User: What is the target, and where does the antibody sit?

Expert: It is ThiS, a bacterial sulfur carrier protein. The antibody Fv is modelled against a largely hydrophobic patch of its strands, a neighbouring loop and its glycine-rich C-terminal tail. All structures and binding changes here are computed, not measured in the lab.

User: The target sequence is: MKVRINGREEIIDEEMTILSLLNSKGINPSMVVVEYNYEIPDKEKWDSILINGGDNIEIIKFIGGG

The starting antibody is: VH: QVQLQESGPGLVKPSETLSLTCTVSGGSISSDLLFWGWIRQPPGKGLEWIGSINHEGSAEYNPSLKSRVTISVDTSKNQFSLKMNSMTAADTAVYYCARIKYELERINGKLYLIAPPYWGQGTLVTVSS VL: QSALTQPPSVSGAPGQRVAISCTGSSAIFAEGNFVHWYQQLPRTAPKLLIYGNNKRASGVPDRFSGSQSGTSASLVITGLQPEDEADYFCQSYDNDLEADVFGTGTKVTVL

Backbone model:
């Protein structure tokens, strides 16, 4: 299915959650904030939110500037 | 009000390991959007970022120091720690612990993370024979 | 070695304006990287003045202001007071070094 991740279209597998998407990319979930369809879901919900075709996902790393 | 207190030896011999602890009071170390960092300042010189850690144990290090630095967290004691191996005279500095609290900000429709550190008082570590 | 360059010193009389530049590479001034400014009084820890390029920290007088444009950031002190005599540092993130970086520091002298 087609989704938009960090401003780019990607094709991902069916039946993926936010958490399984992060794992598939090798991303440490404790090191990011996720905006899912313009909302910021609680981290506890990341493995229960199923991603749909056409969804918009922003994965934002904790980096410096601090 | 959160307070940060560095503790550890003020004197370390060359080639030995520095071990410092930062005790956090007035707030929990275990919170999302919080990172806990170490920064140092040699006498009369500039500041150098050492690294940071979150309460889940995920750490980031300054690549120039990464080979000899370990940062750890003990959530049961509300503390985080710095170990630095193979100390030399060039490592003499004031060592600060810091709280790094990320704030979310939307600018022109895009979400950003902004995280200025809040500094502890610092502790002088001298490396001398 | 610092990736952010500041003038070593600036000076002004009480009531005057001083400005401190902080310059570096495009990897530091990239989108999503922000500049913070610190005041360091002698023998004390740095204190946050400005964060996120232009936001004043709590309790900081409005005579301190920050801005960022291109590969440069600026701290401006207007109405210079004797207590403003201190060292000032900028801070940001360097995408190439993958590390937080601090400026070389500027001593402000009040004449």
């Amino acid at each position: 299915m087609k989704v938009r991740i960090n401003g780019r279209e990607e094709i991902i597998d069916e039946e993926m959650t936010i958490l399984s998407l992060l794992n598939s990319k090798g991303i440490n979930p404790s090191m990011v904030v996720v905006e899912y369809n313009y909302e910021i879901p609680d981290k506890e919900k990341w493995d229960s939110i199923l991603i749909n075709g056409g969804d918009n996902i922003e994965i934002i790393k904790f980096i410096g500037g601090g | 009000q959160v307070q940060l207190q560095e503790s550890g030896p003020g004197l370390v011999k060359p080639s030995e390991t520095l071990s410092l602890t930062c005790t956090v009071s007035g707030g929990s170390i275990s919170s999302d959007l919080l990172f806990w960092g170490w920064i140092r300042q040699p006498p009369g010189k500039g500041l150098e970022w050492i690294g940071s850690i979150n309460h889940e144990g995920s750490a980031e290090y300054n690549p120039s120091l990464k080979s000899r630095v370990t940062i750890s967290v003990d959530t049961s004691k509300n503390q985080f720690s710095l170990k630095m191996n193979s100390m030399t005279a060039a490592d003499t500095a004031v060592y600060y612990c810091a709280r790094i609290k990320y704030e979310l900000e939307r600018i022109n429709g895009k979400l950003y993370l902004i995280a200025p550190p809040y500094w502890g008082q610092g502790t002088l570590v001298t490396v001398s024979s | 070695q610092s990736a952010l360059t500041q003038p070593p010193s600036v000076s002004g009389a009480p009531g005057q304006r001083v400005a401190i530049s902080c310059t570096g590479s495009s990897a530091i001034f990239a989108e999503g990287n922000f500049v913070h400014w610190y005041q360091q009084l002698p023998r004390t820890a740095p204190k946050l003045l400005i964060y996120g390029n232009n936001k004043r920290a709590s309790g900081v007088p409005d005579r301190f202001s920050g801005s960022q444009s291109g590969t440069s950031a600026s701290l401006v002190i207007t109405g210079l007071q004797p207590e403003d005599e201190a060292d000032y540092f900028c801070q940001s993130y360097d995408n190439d070094l993958e590390a937080d970086v601090f400026g070389t520091g500027t001593k402000v002298t009040v004449l």

I number each chain sequentially, marking heavy and light residues H: and L: and leaving target residues unprefixed.

L:His36 touches Gly65 and hydrogen-bonds to the Gly65 and Gly66 backbone. Assume L:His36→Tyr is introduced. Is binding predicted to drop?

Expert: No, it's predicted to rise, and this becomes the baseline. Tyrosine loses the hydrogen bonds but stays against Gly65, while H:Trp49, H:Ile100 and L:Asp100 gain contact with Gly66. The tail may sit more snugly.

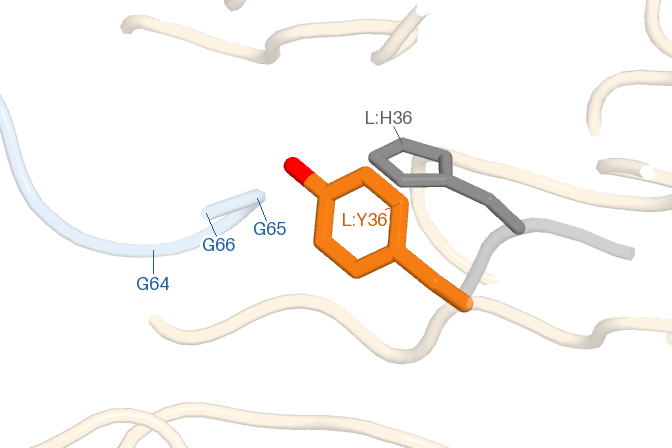
L:His36→Tyr beside Gly64, Gly65 and Gly66, with the old side chain gray, the new one orange and target residues blue. The close-ups each come from a single predicted structure, whose polar contacts are dashed; the text goes by what most predictions agree on, which may be fewer bonds.

User: H:Leu33 contacts Phe62, H:Glu60 contacts Met31, H:Lys110 grazes Glu58, and H:Tyr112 has no steady partner. Tighter or looser after H:Leu33→Asn/H:Glu60→Tyr/H:Lys110→Arg/H:Tyr112→His?

Expert: Much looser, as predicted by the model. H:Arg110 forms a salt bridge with Glu58 and H:Tyr60 keeps Met31, but H:Asn33 hardly reaches Phe62. Losing hydrophobic cover there may contribute.

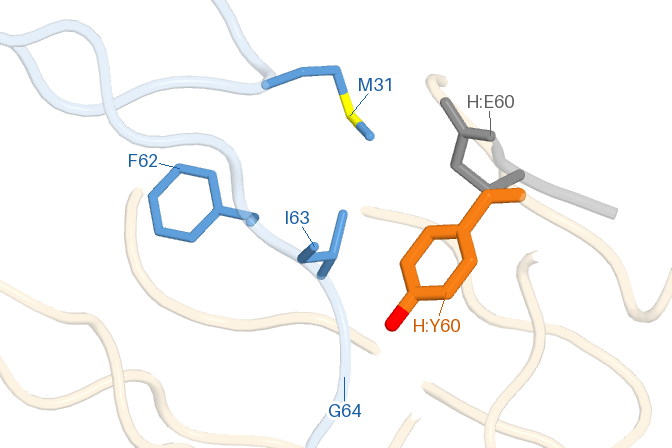
H:Glu60→Tyr with Met31, Phe62 and Ile63.

User: H:Ala115 only brushes Gly65. Is H:Ala115→Pro worth synthesizing for tighter binding?

Expert: No, it's predicted to bind worse. This proline makes no lasting target contact, and its rigid ring may constrain the loop unfavorably in this setting.

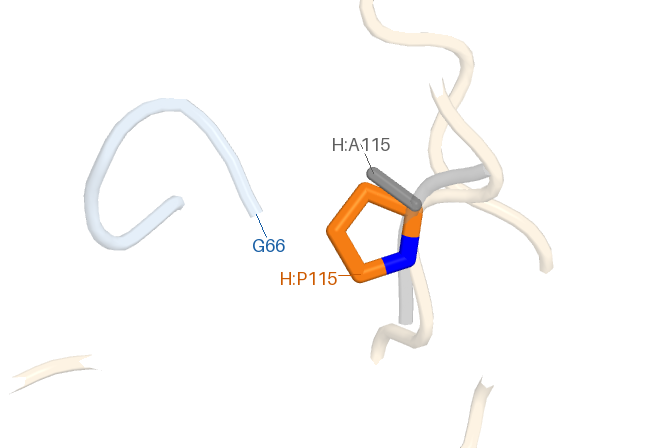
H:Ala115→Pro with Gly66.

User: H:Tyr102 lies against Phe62 and Ile63 and hydrogen-bonds to the Gly64 backbone; H:His55 has no steady contact. How would H:His55→Tyr/H:Tyr102→Phe/H:Ala115→Pro change engagement?

Expert: It weakens predicted engagement. H:Phe102 keeps the packing without the hydrogen bond, H:Pro115 meets Gly65, and H:Tyr55 finds no partner. These contacts don't single out a cause.

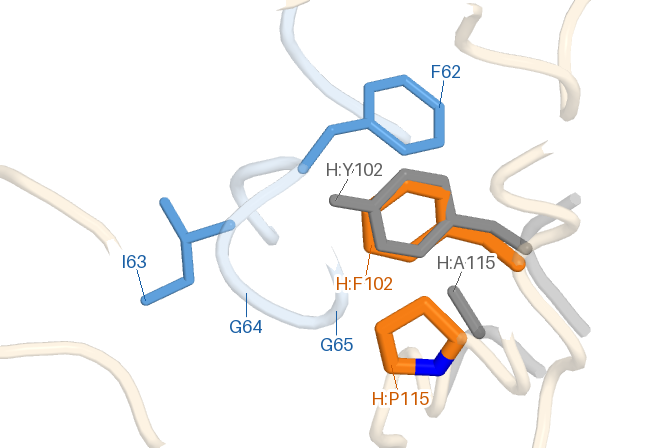
H:Tyr102→Phe/H:Ala115→Pro alongside Phe62 through Gly65.

User: H:Phe35 contacts Met31 and Phe62, H:Asn54 hydrogen-bonds to Ser30, H:Arg106 pairs with Glu35, and H:Leu113 rests on Val33, Ile60 and Phe62. With H:Phe35→Tyr/H:Asn54→Ala/H:Arg106→Ser/H:Leu113→Val, is binding predicted to drop?

Expert: Yes, it's predicted to drop sharply, and the antibody can't be placed reliably. Removing polar links while altering the hydrophobic centre is probably too disruptive.

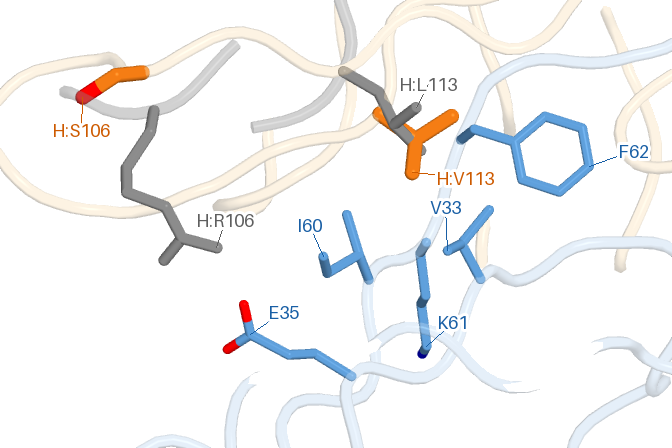
H:Leu113→Val/H:Arg106→Ser with Val33, Glu35, Ile60 and Phe62.

User: H:Ser58 hydrogen-bonds to Asn28 and Ser30 and, like H:Glu60, touches Met31. Tighter or looser after H:Ser58→Tyr/H:Glu60→Asp/H:Leu113→Ile?

Expert: Far looser in the prediction. H:Ile113 retains leucine's partners, but H:Asp60 loses Met31, and neither H:Tyr58 nor H:Asn54 keeps its position's hydrogen bonds. Although H:Glu56 gains one to Ser30, the bulky tyrosine may disturb this polar network.

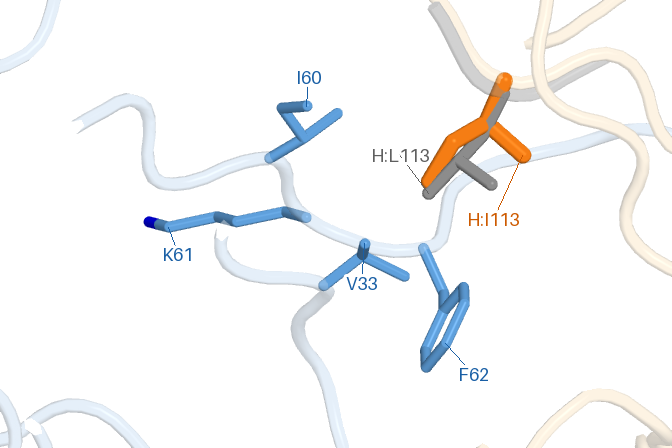
H:Leu113→Ile with Val33, Ile60 and Phe62.

User: H:Leu111 touches Glu35, Ile40 and Ile60. Is H:Leu111→Phe worth making for tighter binding?

Expert: Probably not; predicted binding is about the same. The ring loses Ile60, H:Arg106 trades its salt bridge for a hydrogen bond to the Tyr38 backbone, and H:Leu104 reaches Val33. Gains and losses may cancel.

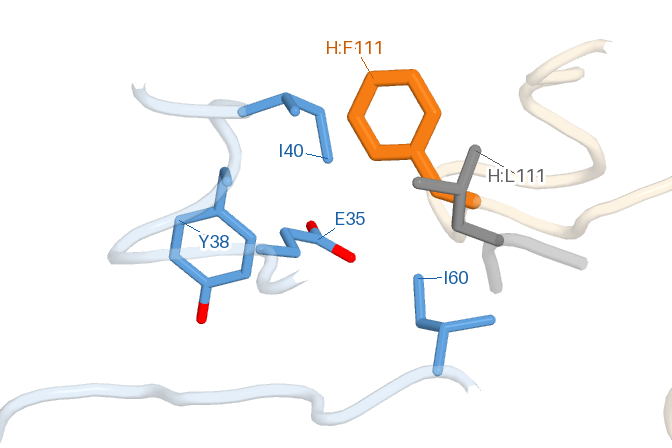
H:Leu111→Phe among Glu35, Tyr38, Ile40 and Ile60.

User: How would H:Tyr102→Phe alone, removing the hydroxyl that bonds to Gly64, change engagement?

Expert: It leaves computed engagement essentially unchanged. The ring still lies against Phe62 and Ile63, suggesting that packing matters more here than the hydrogen bond.

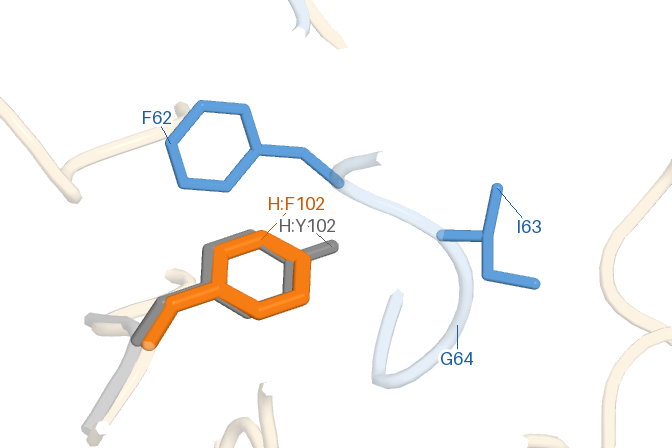
H:Tyr102→Phe beside Phe62, Ile63 and Gly64.

User: H:Pro116 has no steady contact, and its neighbour H:Ala115 still grazes Gly65. Assume H:Tyr102→Phe/H:Ala115→Pro/H:Pro116→Ile. Is binding predicted to drop?

Expert: No, it's predicted to rise, and all three swaps join the baseline. H:Phe102 keeps its packing, H:Pro115 lies against both Gly64 and Gly65, and H:Ile116 stays off the target. The earlier H:Pro115 variants have consecutive prolines, so replacing the second may let the first settle onto the tail.

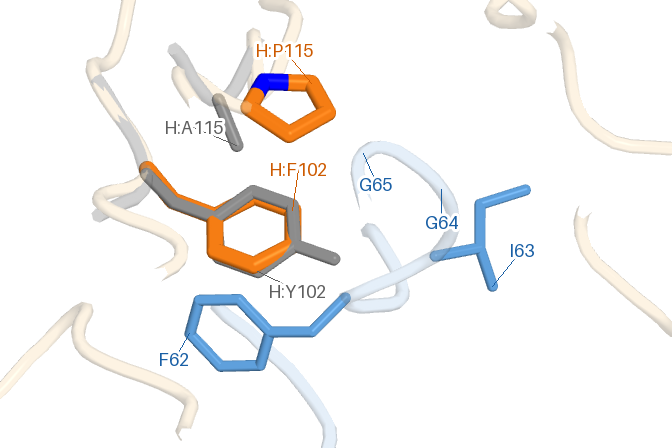
H:Tyr102→Phe/H:Ala115→Pro with Phe62 through Gly65.

User: H:Glu60 rests against Met31. Tighter or looser after H:Glu60→Ile?

Expert: Neither, really, in the prediction. Isoleucine only skims Met31 and Phe62, perhaps too lightly for its hydrophobicity to help.

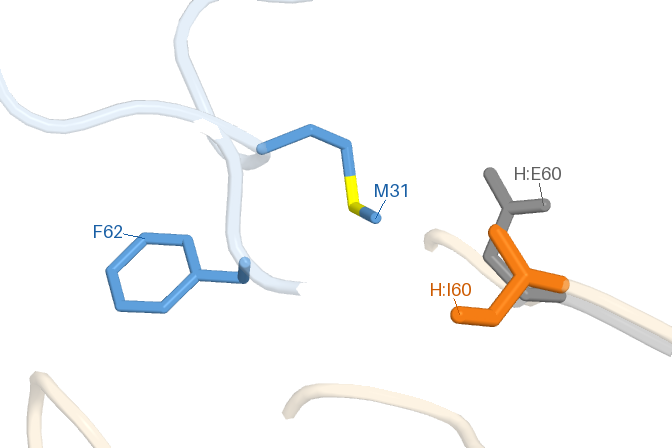
H:Glu60→Ile near Met31 and Phe62.

User: H:Leu33 contacts Phe62, L:Tyr36 contacts Gly65, and H:Asn108 has no regular partner. Is H:Leu33→Tyr/H:Glu60→Ile/H:Asn108→Gly/L:Tyr36→His worth synthesizing?

Expert: Likely yes: predicted binding improves, making this the baseline. H:Tyr33 spans Val33 and Phe62, and H:Ile60 contacts Met31. The restored L:His36 only grazes Gly65, which L:Gln91 now packs against. Wider aromatic cover of the hydrophobic patch is a plausible reason, though the tyrosine's effect isn't isolated.

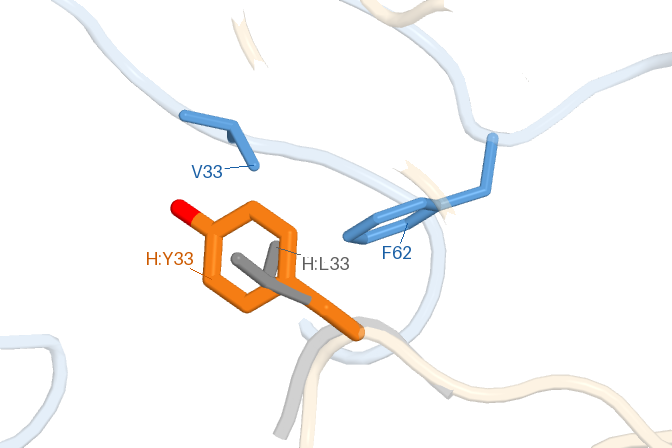
H:Leu33→Tyr with Val33 and Phe62.

User: L:Asp100 touches Gly64 and Gly66 and hydrogen-bonds to the Gly65 and Gly66 backbone, while H:Phe35, H:Leu111 and H:Leu113 cover the hydrophobic patch. How would H:Phe35→Ala/H:Leu111→Pro/H:Leu113→Glu/L:Asp100→Lys change engagement?

Expert: It greatly weakens predicted engagement, leaving no trustworthy bound arrangement. Likely causes include stripping away hydrophobic surface, placing a charge against nonpolar residues and reversing the charge beside the tail.

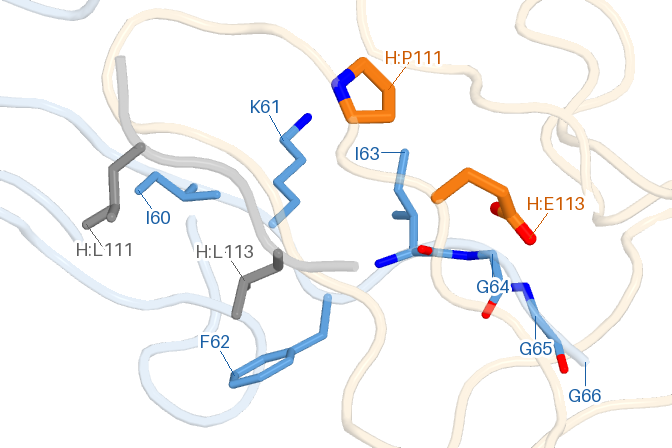
H:Leu111→Pro/H:Leu113→Glu laid onto the earlier design's pose, with Ile60 through Gly66.

User: H:Asn54 bonds to Ser30, H:Ile60 touches Met31, H:Leu113 sits on the patch, and H:Pro115 covers Gly64 and Gly65. Given H:Asn54→Pro/H:Ile60→Val/H:Leu113→Ile/H:Pro115→Asp, is binding predicted to drop?

Expert: Yes, a large drop is predicted. H:Val60 and H:Ile113 keep the same partners, but H:Pro54 touches Met31 instead of bonding to Ser30, and H:Ser58 loses its Ser30 bond too. H:Asp115 retains only Gly64, and H:Phe102 leaves Ile63. The hold on both loop and tail probably suffers.

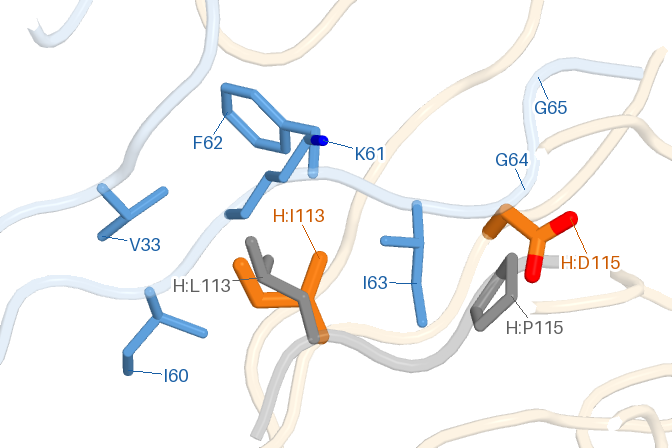
H:Leu113→Ile/H:Pro115→Asp with Val33 and Ile60 through Gly65.

User: H:Ile100 contacts Gly65 and Gly66, sharing the tail with L:Asp100, and H:Phe102 contacts Phe62 and Ile63. Tighter or looser after H:Ile60→Ala/H:Ile100→Val/H:Phe102→Val/L:Asp100→Trp?

Expert: Predicted binding is much looser. H:Ala60 loses Met31, H:Val100 loses the tail, H:Val102 exchanges Ile63 for Gly66, and L:Trp100 bonds to the Gly64 backbone. Gly66 leaves H:Ile39 and H:Trp49 for H:Phe35, suggesting that the reshaped pocket displaces the tail.

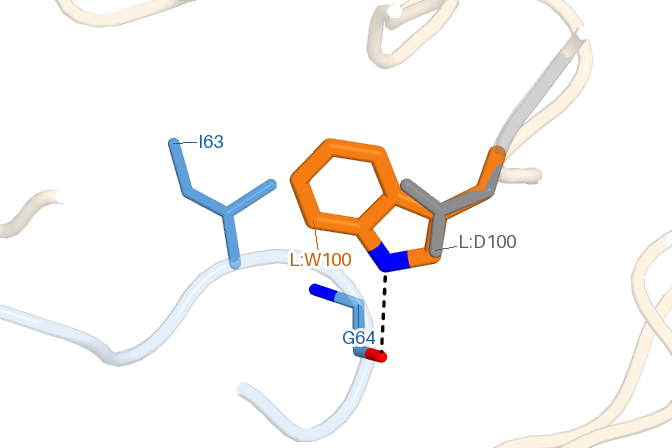
L:Asp100→Trp near Ile63 and Gly64, with the old binder laid onto the new pose.

User: H:Tyr33, H:Phe102 and H:Pro115 together cover Val33 and Phe62 through Gly65. Is the reversion H:Tyr33→Leu/H:Phe102→Tyr/H:Pro115→Ala worth making?

Expert: No, it's expected to bind worse. H:Leu33 gives up Val33, H:Ala115 gives up Gly64, and H:Tyr102 regains its hydrogen bond but loses Ile63. New H:Leu104 contacts with Val33 and Ile40 apparently don't compensate.

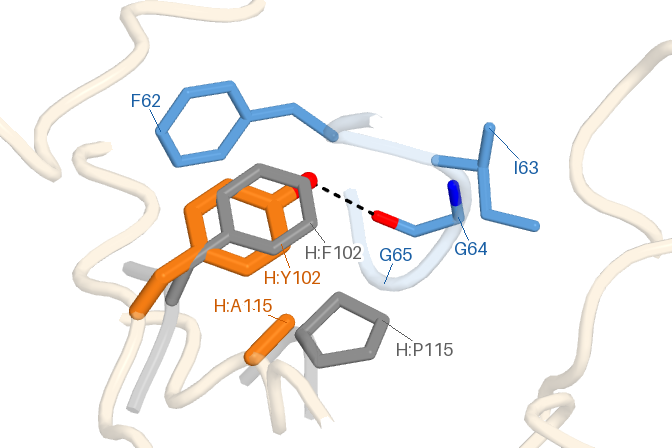
H:Phe102→Tyr/H:Pro115→Ala beside Phe62 through Gly65.

User: How would L:Asp100→Asn, neutralizing the residue that bonds to Gly65 and Gly66, change engagement?

Expert: Modelled engagement stays about level. Asparagine bonds to the Gly64 backbone instead, and Gly66 leaves H:Ile39 and H:Trp49. H:Ser52 and H:Phe35 pick up Gly65, so the tail seems able to shift when other contacts take over.

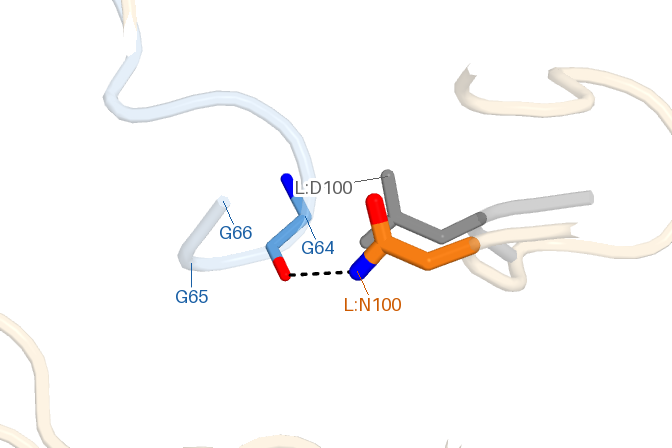
L:Asp100→Asn with Gly64, Gly65 and Gly66.

User: H:Asn54 holds Ser30, H:Ile60 touches Met31, H:Arg106 pairs with Glu35, and H:Pro115 lines the tail. Assume H:Asn54→Phe/H:Ile60→Leu/H:Arg106→Ile/H:Pro115→Glu. Is binding predicted to drop?

Expert: Yes, it's predicted to fall steeply, and the antibody shifts on the target. H:Phe54 touches Ser30 without hydrogen bonds, H:Leu60 contacts Met31 and Ile63, and H:Ile106 and H:Glu115 disengage. The missing polar anchors and tail packing probably both contribute.

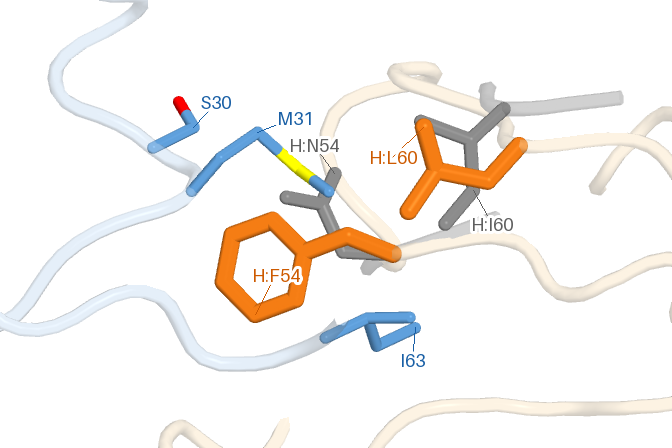
H:Asn54→Phe/H:Ile60→Leu with Ser30, Met31 and Ile63.

User: Which design comes out best overall?

Expert: The one carrying H:Leu33→Tyr/H:Glu60→Ile/H:Tyr102→Phe/H:Asn108→Gly/H:Ala115→Pro/H:Pro116→Ile, with its light chain back at the starting sequence. Its predicted binding is far better than the start's, and its interface is confidently modelled.

Its sequence is: VH: QVQLQESGPGLVKPSETLSLTCTVSGGSISSDYLFWGWIRQPPGKGLEWIGSINHEGSAIYNPSLKSRVTISVDTSKNQFSLKMNSMTAADTAVYYCARIKFELERIGGKLYLIPIPYWGQGTLVTVSS VL: QSALTQPPSVSGAPGQRVAISCTGSSAIFAEGNFVHWYQQLPRTAPKLLIYGNNKRASGVPDRFSGSQSGTSASLVITGLQPEDEADYFCQSYDNDLEADVFGTGTKVTVL

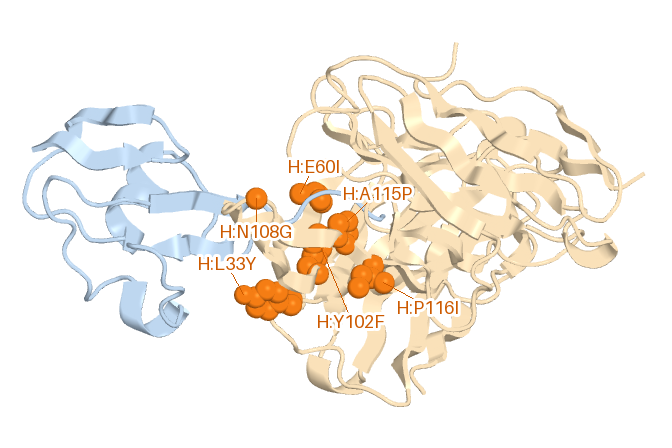
The final complex, with the target pale blue, the binder pale orange and side chains that differ from the start as orange spheres.

User: What does this target want from a binder?

Expert: The predictions favor broad hydrophobic cover of Met31, Val33, Ile40, Ile60, Phe62 and Ile63. Aromatic rings at H:33, H:35 and H:102 supply it, along with leucines at H:111 and H:113. Phenylalanine is tolerated at H:111, and the hydroxyl at H:102 appears dispensable.

Around that patch, they favor small hydrogen-bonding side chains, H:Asn54 and H:Ser58, facing the Ser30 loop. H:Arg106 pairs with Glu35, though that salt bridge seems replaceable by other contacts.

The tail's glycines offer only backbone, which suits close packing from H:Ile100 and a polar partner, aspartate or asparagine, at L:100. Proline at H:115 is favored only in variants that also carry H:Ile116.

The predictions argue against combinations that shrink the hydrophobic side chains or make them polar, break the Ser30 hydrogen bonds, or put an acid at H:115 or lysine or tryptophan at L:100. Those warnings come from grouped swaps, so each swap's share remains uncertain.